# Fitting a minibinder to the loops of a dehydratase

How can a small helical protein grip a surface made mostly of loops? At this site on the 3-hydroxyacyl-ACP dehydratase of Vibrio taketomensis, aromatic rings lie beside acidic side chains and backbone groups. A binder must cover the oily parts without leaving the polar ones short of partners.

Target sequence: MIRQLPLVTQVTRDEQICTLSMLIQPTLKYFRGHFDEFPILPGVVQLDWALHYAQDVFEQSFELCGMEVVKYQCPISPNTELLLELVWYRELNKLSFRYFDSQVSYSQGKVKLK

Starting minibinder, 73 residues: GEKEELLEFMREIAETIENPNFVRQLKKLIKAAKKPSMSLDKLIEAFEALLRYLDPEDRRYARRRLNQLPFIQ

Predicted structure:
Amino acid sequence: MIRQLPLVTQVTRDEQICTLSMLIQPTLKYFRGHFDEFPILPGVVQLDWALHYAQDVFEQSFELCGMEVVKYQCPISPNTELLLELVWYRELNKLSFRYFDSQVSYSQGKVKLK
Amino acid sequence: GEKEELLEFMREIAETIENPNFVRQLKKLIKAAKKPSMSLDKLIEAFEALLRYLDPEDRRYARRRLNQLPFIQ
Repeated sequence: MIRQLPLVTQVTRDEQICTLSMLIQPTLKYFRGHFDEFPILPGVVQLDWALHYAQDVFEQSFELCGMEVVKYQCPISPNTELLLELVWYRELNKLSFRYFDSQVSYSQGKVKLK
Repeated sequence: GEKEELLEFMREIAETIENPNFVRQLKKLIKAAKKPSMSLDKLIEAFEALLRYLDPEDRRYARRRLNQLPFIQ
């Protein structure tokens, strides 16, 4: 299956923290049928993108072995401009992700890596 | 019909649950559901997707109430 990605406009990174600025374009296939007339980004896609970008930015192959906490607080709709913050807790083998903008927290989670 | 009954239930949930973001999104869904392209099955699926944005206690309450509707299964 071919992954579709948001439009990333800026990446700020250091050793264990990365922040990506994103535009969630309406043409993403993930909105089709989810839901017609009421498009929202599926939660599983948010997790998939977080893992994808974490592997790219931290130059590491991550394998998910558990989810500790995932919270969805506000649906992400087409044309949302937001930030994805990734924090790699290297010594704990954990990754945290957070989708947010200056006014809204959309989702966040912490996952356990192998 | 069943779709109108579900919409009335959703309006009741919007007046009961104290979560402004959820209520805003639910009201948008109710408005979108007036279009014929949104079938009963799609509306149920969309409402269930929104339930994920509630804290666990409110989610359990809303899901229990949804399951009490005779056409939900």

All structures and outcomes here come from computational prediction, and real binding may differ.

Initially, the binder's helix 2 and the loop after it face target E37 and F38, while helix 3 lies across target F35 and F38. Both helices also reach the target stretch from Y72 to P75. Each step makes one or more swaps in the binder and is compared with the best design so far.

## Around the target's phenylalanines

Step 1 makes K28R + L29E + A46G, and the predicted effect is strongly negative. Binder K28 and L29 originally lie against target F38, and binder A46 against target F35. The variant cannot be placed reliably. Putting a charge beside an aromatic ring and a flexible glycine in a helix could both hurt, but their effects cannot be separated.

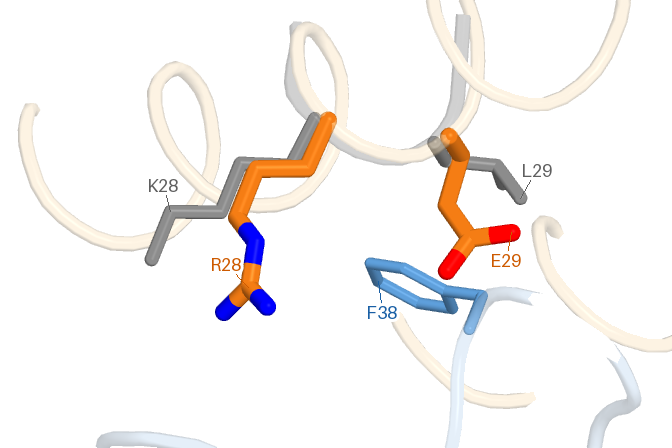
K28R + L29E overlaid on the earlier pose near target F38, with old side chains gray, new ones orange and target residues blue. Here and below, any dashes link polar atoms that lie close in one sampled model; the text counts only contacts that most of the models share.

With S37N + A46F, step 2 ranks far lower. Binder S37 had hydrogen bonded to target E37, and binder A46 had met target F35 with just a methyl group. No dependable arrangement emerges. A phenyl ring may be too large here, though the loop swap could also contribute.

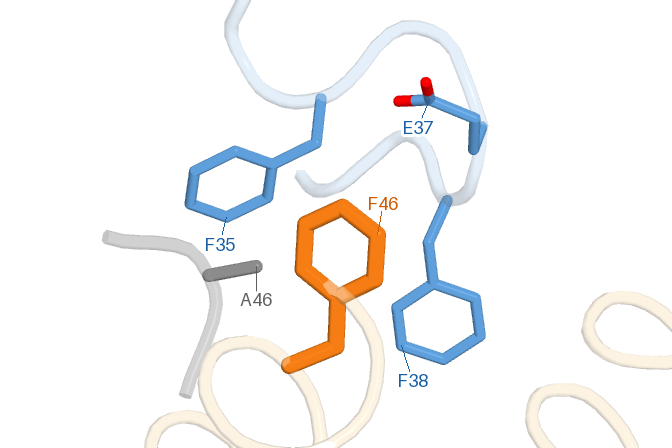
A46F beside target F35, E37 and F38.

Step 3, K42E, is predicted to boost binding and is carried forward. The lysine in helix 3 only grazed target G33 and F35. Glutamate rests against F35 and hydrogen bonds to the backbone of target D36. It also brings a negative charge near that aspartate, so the closer fit and the backbone bond apparently outweigh the repulsion.

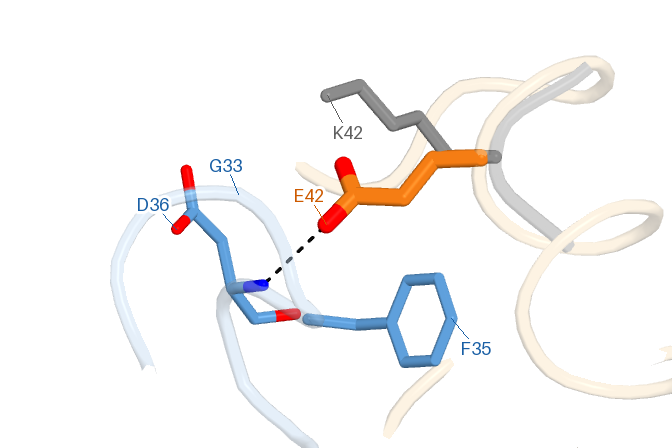
K42E with target G33, F35 and D36.

## The polar rim and its neighbours

The swaps N21Y + K35R in step 4 are predicted to diminish binding sharply. Binder N21 had only skimmed target Q73, whereas binder K35 formed a salt bridge with target E37. The variant's position is uncertain. Arginine preserves the charge, so its different shape or the bulky new tyrosine may be responsible.

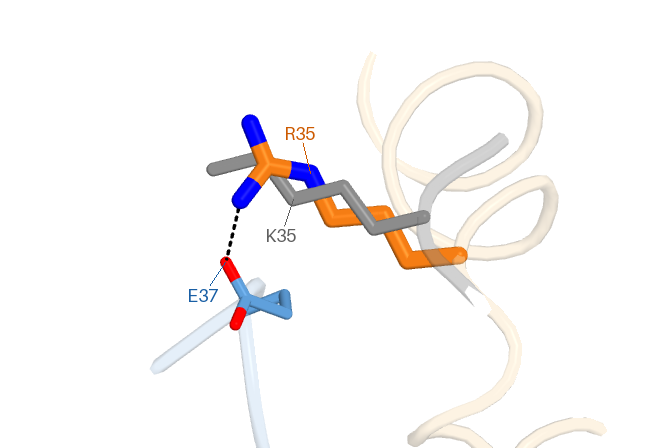
K35R near target E37.

In step 5, Q25S + E45R ranks higher and becomes the best design so far. Binder S25 keeps glutamine's contact with target P75. Binder R45 lies against target F35, as glutamate did, and adds a hydrogen bond to the backbone of target G33. Arginine suits a backbone carbonyl and an acidic neighbourhood, although the gain belongs to the pair.

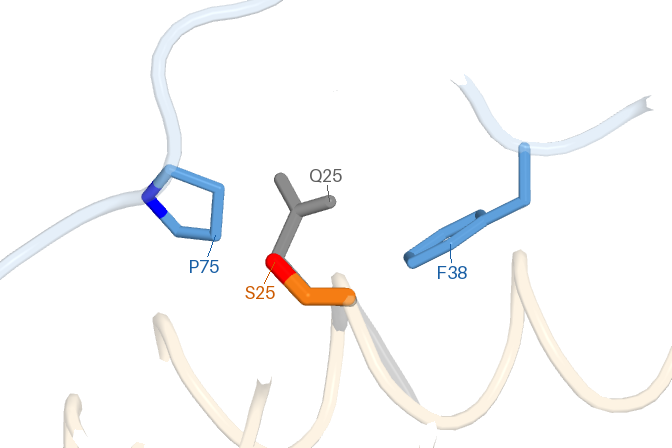
Q25S with target F38 and P75.

Step 6 combines K35N + A46R + R52A, with a large negative predicted effect and no trustworthy placement. Asparagine cannot make binder K35's salt bridge to target E37, and arginine puts a long, charged chain where alanine met target F35. Either seems a likelier cause than losing binder R52's faint contact with target Y72.

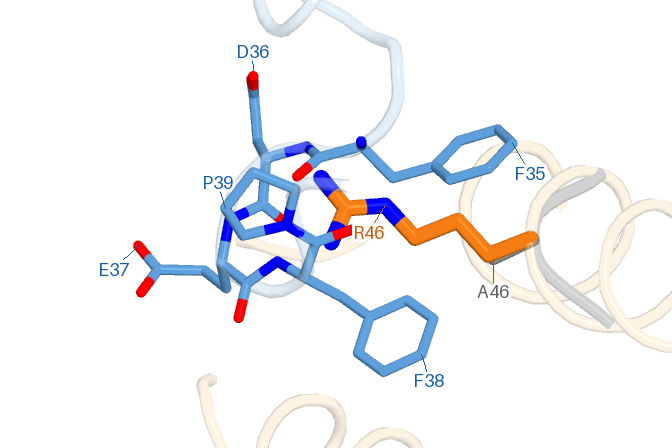
A46R overlaid on the earlier pose, beside target F35 through P39.

S37T, in step 7, leaves the ranking essentially unchanged and is not kept. Binder S37 only brushes target E37 in the current model, while threonine hydrogen bonds to it. Both carry a hydroxyl, and serine made this bond at the start, so they may be nearly interchangeable.

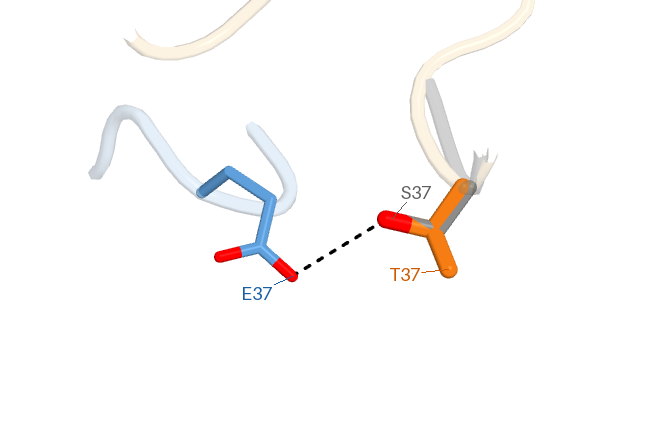
S37T next to target E37.

## The faces of helices 2 and 3

Step 8 introduces K28W + L29S + K35Y + A46V and ranks lower. The binder shifts to a different pose. Its W28, replacing a lysine that skirted target F38, lies among target I40, G43, Y72, C74 and P75. Binder S29 leaves F38 to hydrogen bond with the backbone of target G43 and V44, and binder V46 moves from target F35 to V44. Binder Y35 merely grazes target H34, with the salt bridge to target E37 gone. The new contacts apparently do not repay the lost ones.

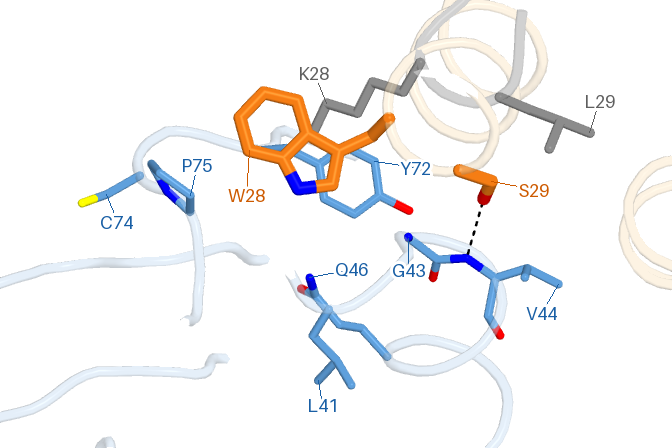
K28W + L29S with the old binder overlaid on the new pose, near target G43, V44, Y72, C74 and P75.

For S25D + E42F + R45E + A46S, step 9, the predicted effect is heavily negative, and the model finds no clear docking position. The old binder residues 42, 45 and 46 all touched target F35, and S25 touched target P75. Neither new side chain at 42 or 45 can reproduce its predecessor's backbone hydrogen bond, to target D36 or G33, which may explain part of the loss.

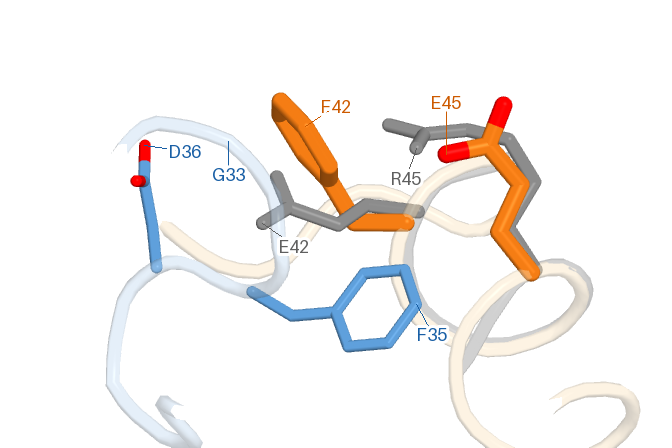
E42F + R45E overlaid on the earlier pose, with target G33, F35 and D36.

## The outer surface and the binder's loop

Step 10, L7I + K31E + R52E, has a positive predicted effect, and all three swaps stay. Binder positions 7 and 31 have no consistent contact with the target before or after, and position 52 remains at the fringe of target Y72. The contacts do not explain this gain.

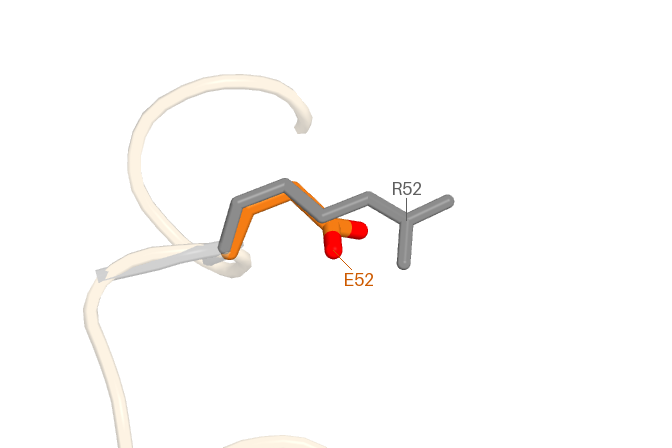
R52E, with no target residue close enough to be drawn.

S37T + L43A + E57D + Q68E is predicted to boost binding in step 11, giving a new best design so far. Binder T37 keeps serine's hydrogen bond to target E37 and also nestles against that residue. The other swapped positions make no lasting target contact, but binder A46 now reaches target F38. Since S37T alone was neutral, the combination may subtly reseat the binder.

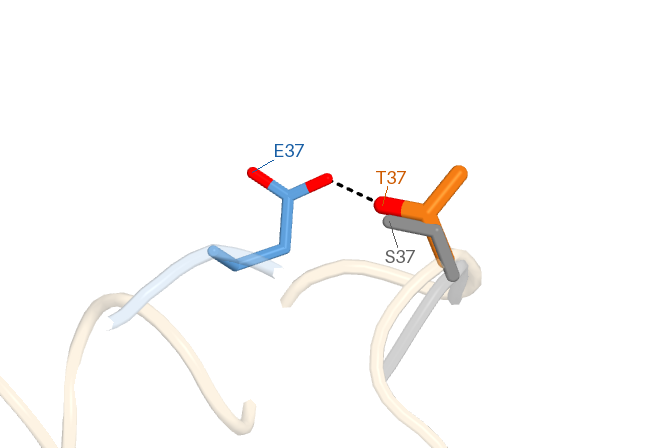
S37T against target E37.

## From the acidic loop to the proline

Step 12 tests E42H + Y53E and ranks much lower, with no reliable pose. Binder E42 had contacted target F35 and D36, while the ring of binder Y53 spanned target Y72, Q73, C74 and P75. A small, charged glutamate is probably a poor substitute for that broad surface, though the histidine may share the blame.

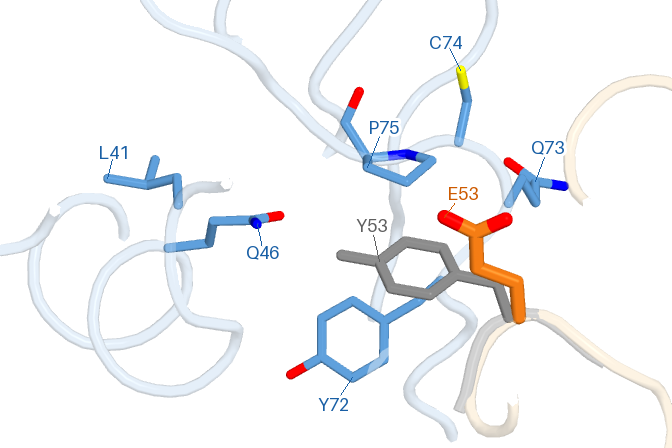
Y53E overlaid on the earlier pose, near target Y72, Q73, C74 and P75.

In step 13, N21T + M38N + E42K + R45H is predicted to diminish binding greatly. Before the swaps, binder N21 skims target Q73 and C74, binder M38 leans on target E37, and binder E42 and R45 flank target F35. Afterwards the placement is unresolved. Returning to lysine at 42 reverses the gain of step 3, which plausibly contributes.

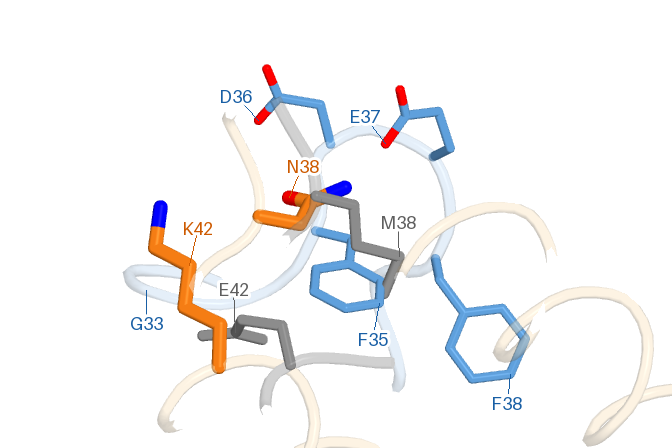
E42K + M38N near target G33, F35, D36, E37 and F38.

## The close-fitting centre

A32F alone, in step 14, has a strongly negative predicted effect. The alanine in helix 2 sat against target E37, whereas phenylalanine meets target F38. Binder K28 loses its contact with F38, and binder K35 loses E37, salt bridge included. The ring seems to displace its neighbours from the target.

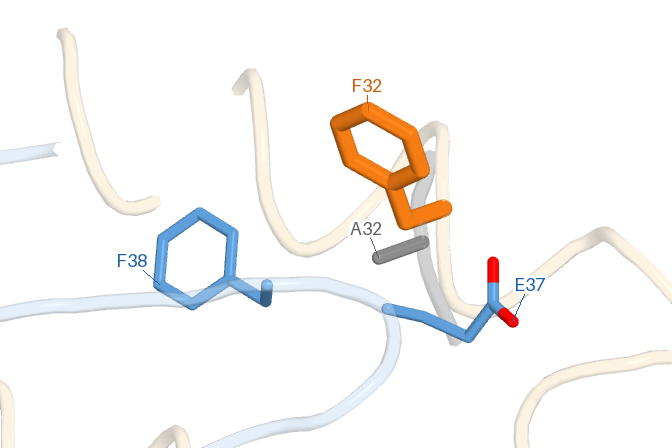
A32F with target E37 and F38.

Step 15, L50F, ranks far below the best design so far. Phenylalanine retains leucine's contact with target F38 and extends to target P75. However, binder A46 parts from F38, and binder K35 no longer rests on target E37. Extra bulk here probably disturbs the fit elsewhere.

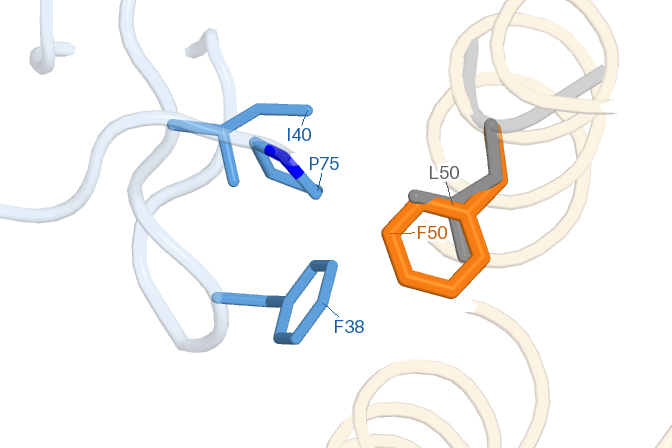
L50F among target F38, I40 and P75.

L29H + E42P + Y53D, step 16, is predicted to diminish binding severely and yields no credible pose. The swaps remove the leucine against target F38, the glutamate bonded to target D36 and the tyrosine over target Y72 to P75. Proline can also distort a helix, so several causes are plausible.

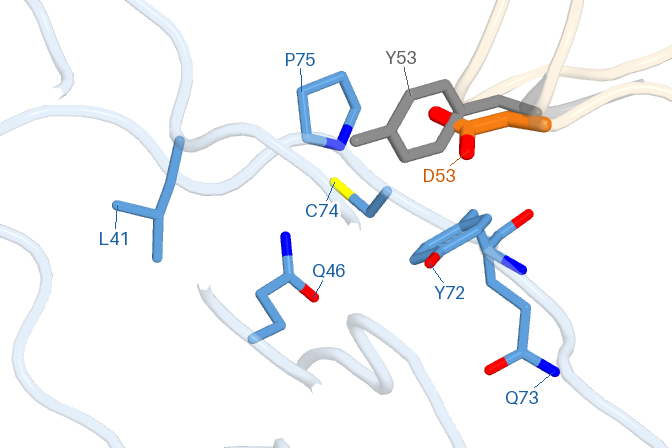
Y53D overlaid on the earlier pose, near target Y72, Q73, C74 and P75.

Step 17 isolates A46F, and the predicted effect is again strongly negative. Binder A46 fits against both target F35 and F38, but with phenylalanine the binder cannot be positioned with confidence. This swap suffices to cause a large loss, supporting the idea that there is little spare room here.

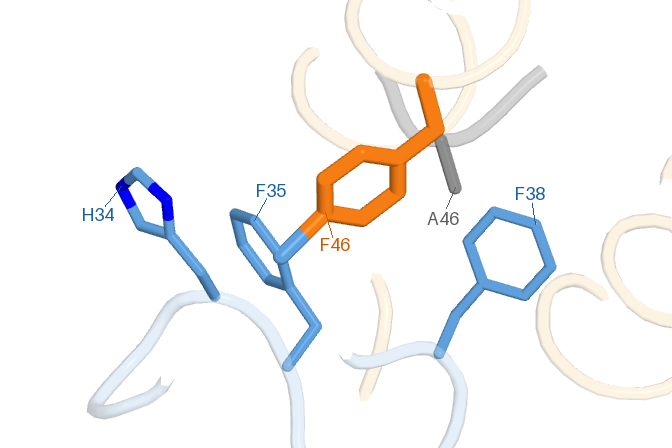
A46F near target H34, F35 and F38.

With E42Q + L50I + E52Q, step 18 ranks about level and is not adopted. Binder Q42 keeps the contacts with target F35 and D36, removes the like-charge pairing and adds a hydrogen bond to the backbone of target G33. Binder I50 still meets target F38, and Q52 remains marginal to target Y72. Similar shapes appear to be tolerated, and a charge at 42 seems dispensable.

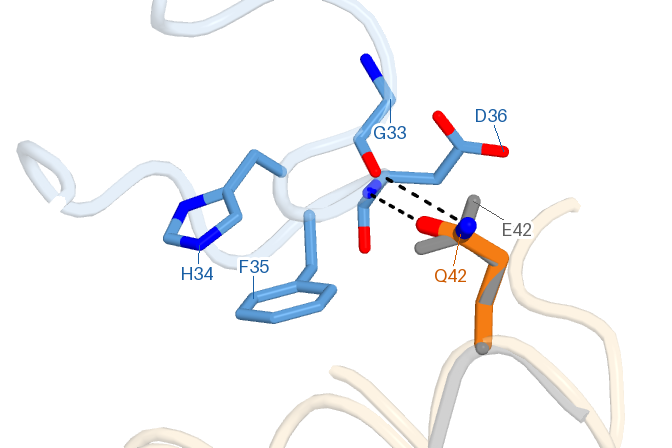
E42Q with target G33, H34, F35 and D36.

Step 19 pairs A46S + L50F and ranks far lower, leaving the pose undetermined. Both original residues touched target F38, and A46 also touched target F35. L50F was already costly alone, so serine fails to rescue it, but its own effect is unknown.

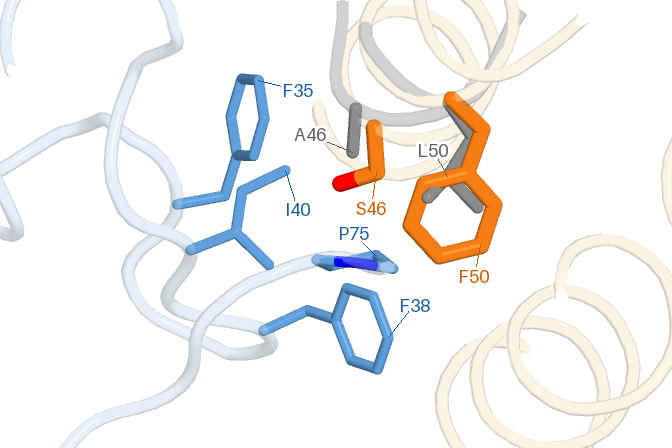
A46S + L50F near target F35, F38, I40 and P75.

## What this target wants

The best design overall comes from step 11. It carries L7I + Q25S + K31E + S37T + K42E + L43A + E45R + R52E + E57D + Q68E, ranks far higher than the start and has a confidently predicted interface.

Final sequence: GEKEELIEFMREIAETIENPNFVRSLKKLIEAAKKPTMSLDEAIRAFEALLEYLDPDDRRYARRRLNELPFIQ

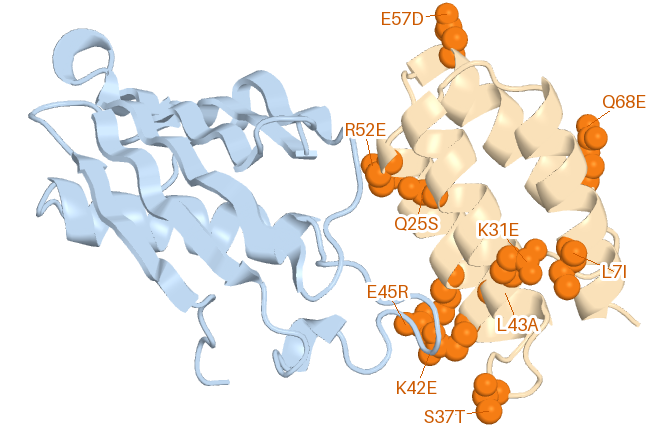
The final complex, with the target pale blue, the binder pale orange and side chains that differ from the start as orange spheres.

The predictions favor a compact, largely nonpolar surface over target F35 and F38. Binder A46 touches both rings, A49 and R45 meet F35, and L29, L50 and K28 meet F38. Alanine suits binder positions 32 and 46, and leucine or possibly isoleucine suits 50. Phenylalanine should be avoided at all three, since each such swap alone is predicted to be very costly.

At the acidic loop, the models favor binder K35 for a salt bridge and a hydroxyl at binder position 37 for a hydrogen bond, both to target E37, with A32 and M38 alongside. Binder position 42 prefers glutamate, or probably glutamine, reaching the backbone of target D36, rather than the lysine that charge alone would suggest.

Across the site, binder Y53 covers target Y72 to P75, and S25 touches that proline. Acidic replacements for Y53 rank far lower, although they appear only with other swaps. Overall, the predictions favor keeping this broad ring and the close-fitting centre while adjusting the polar rim and outer surface.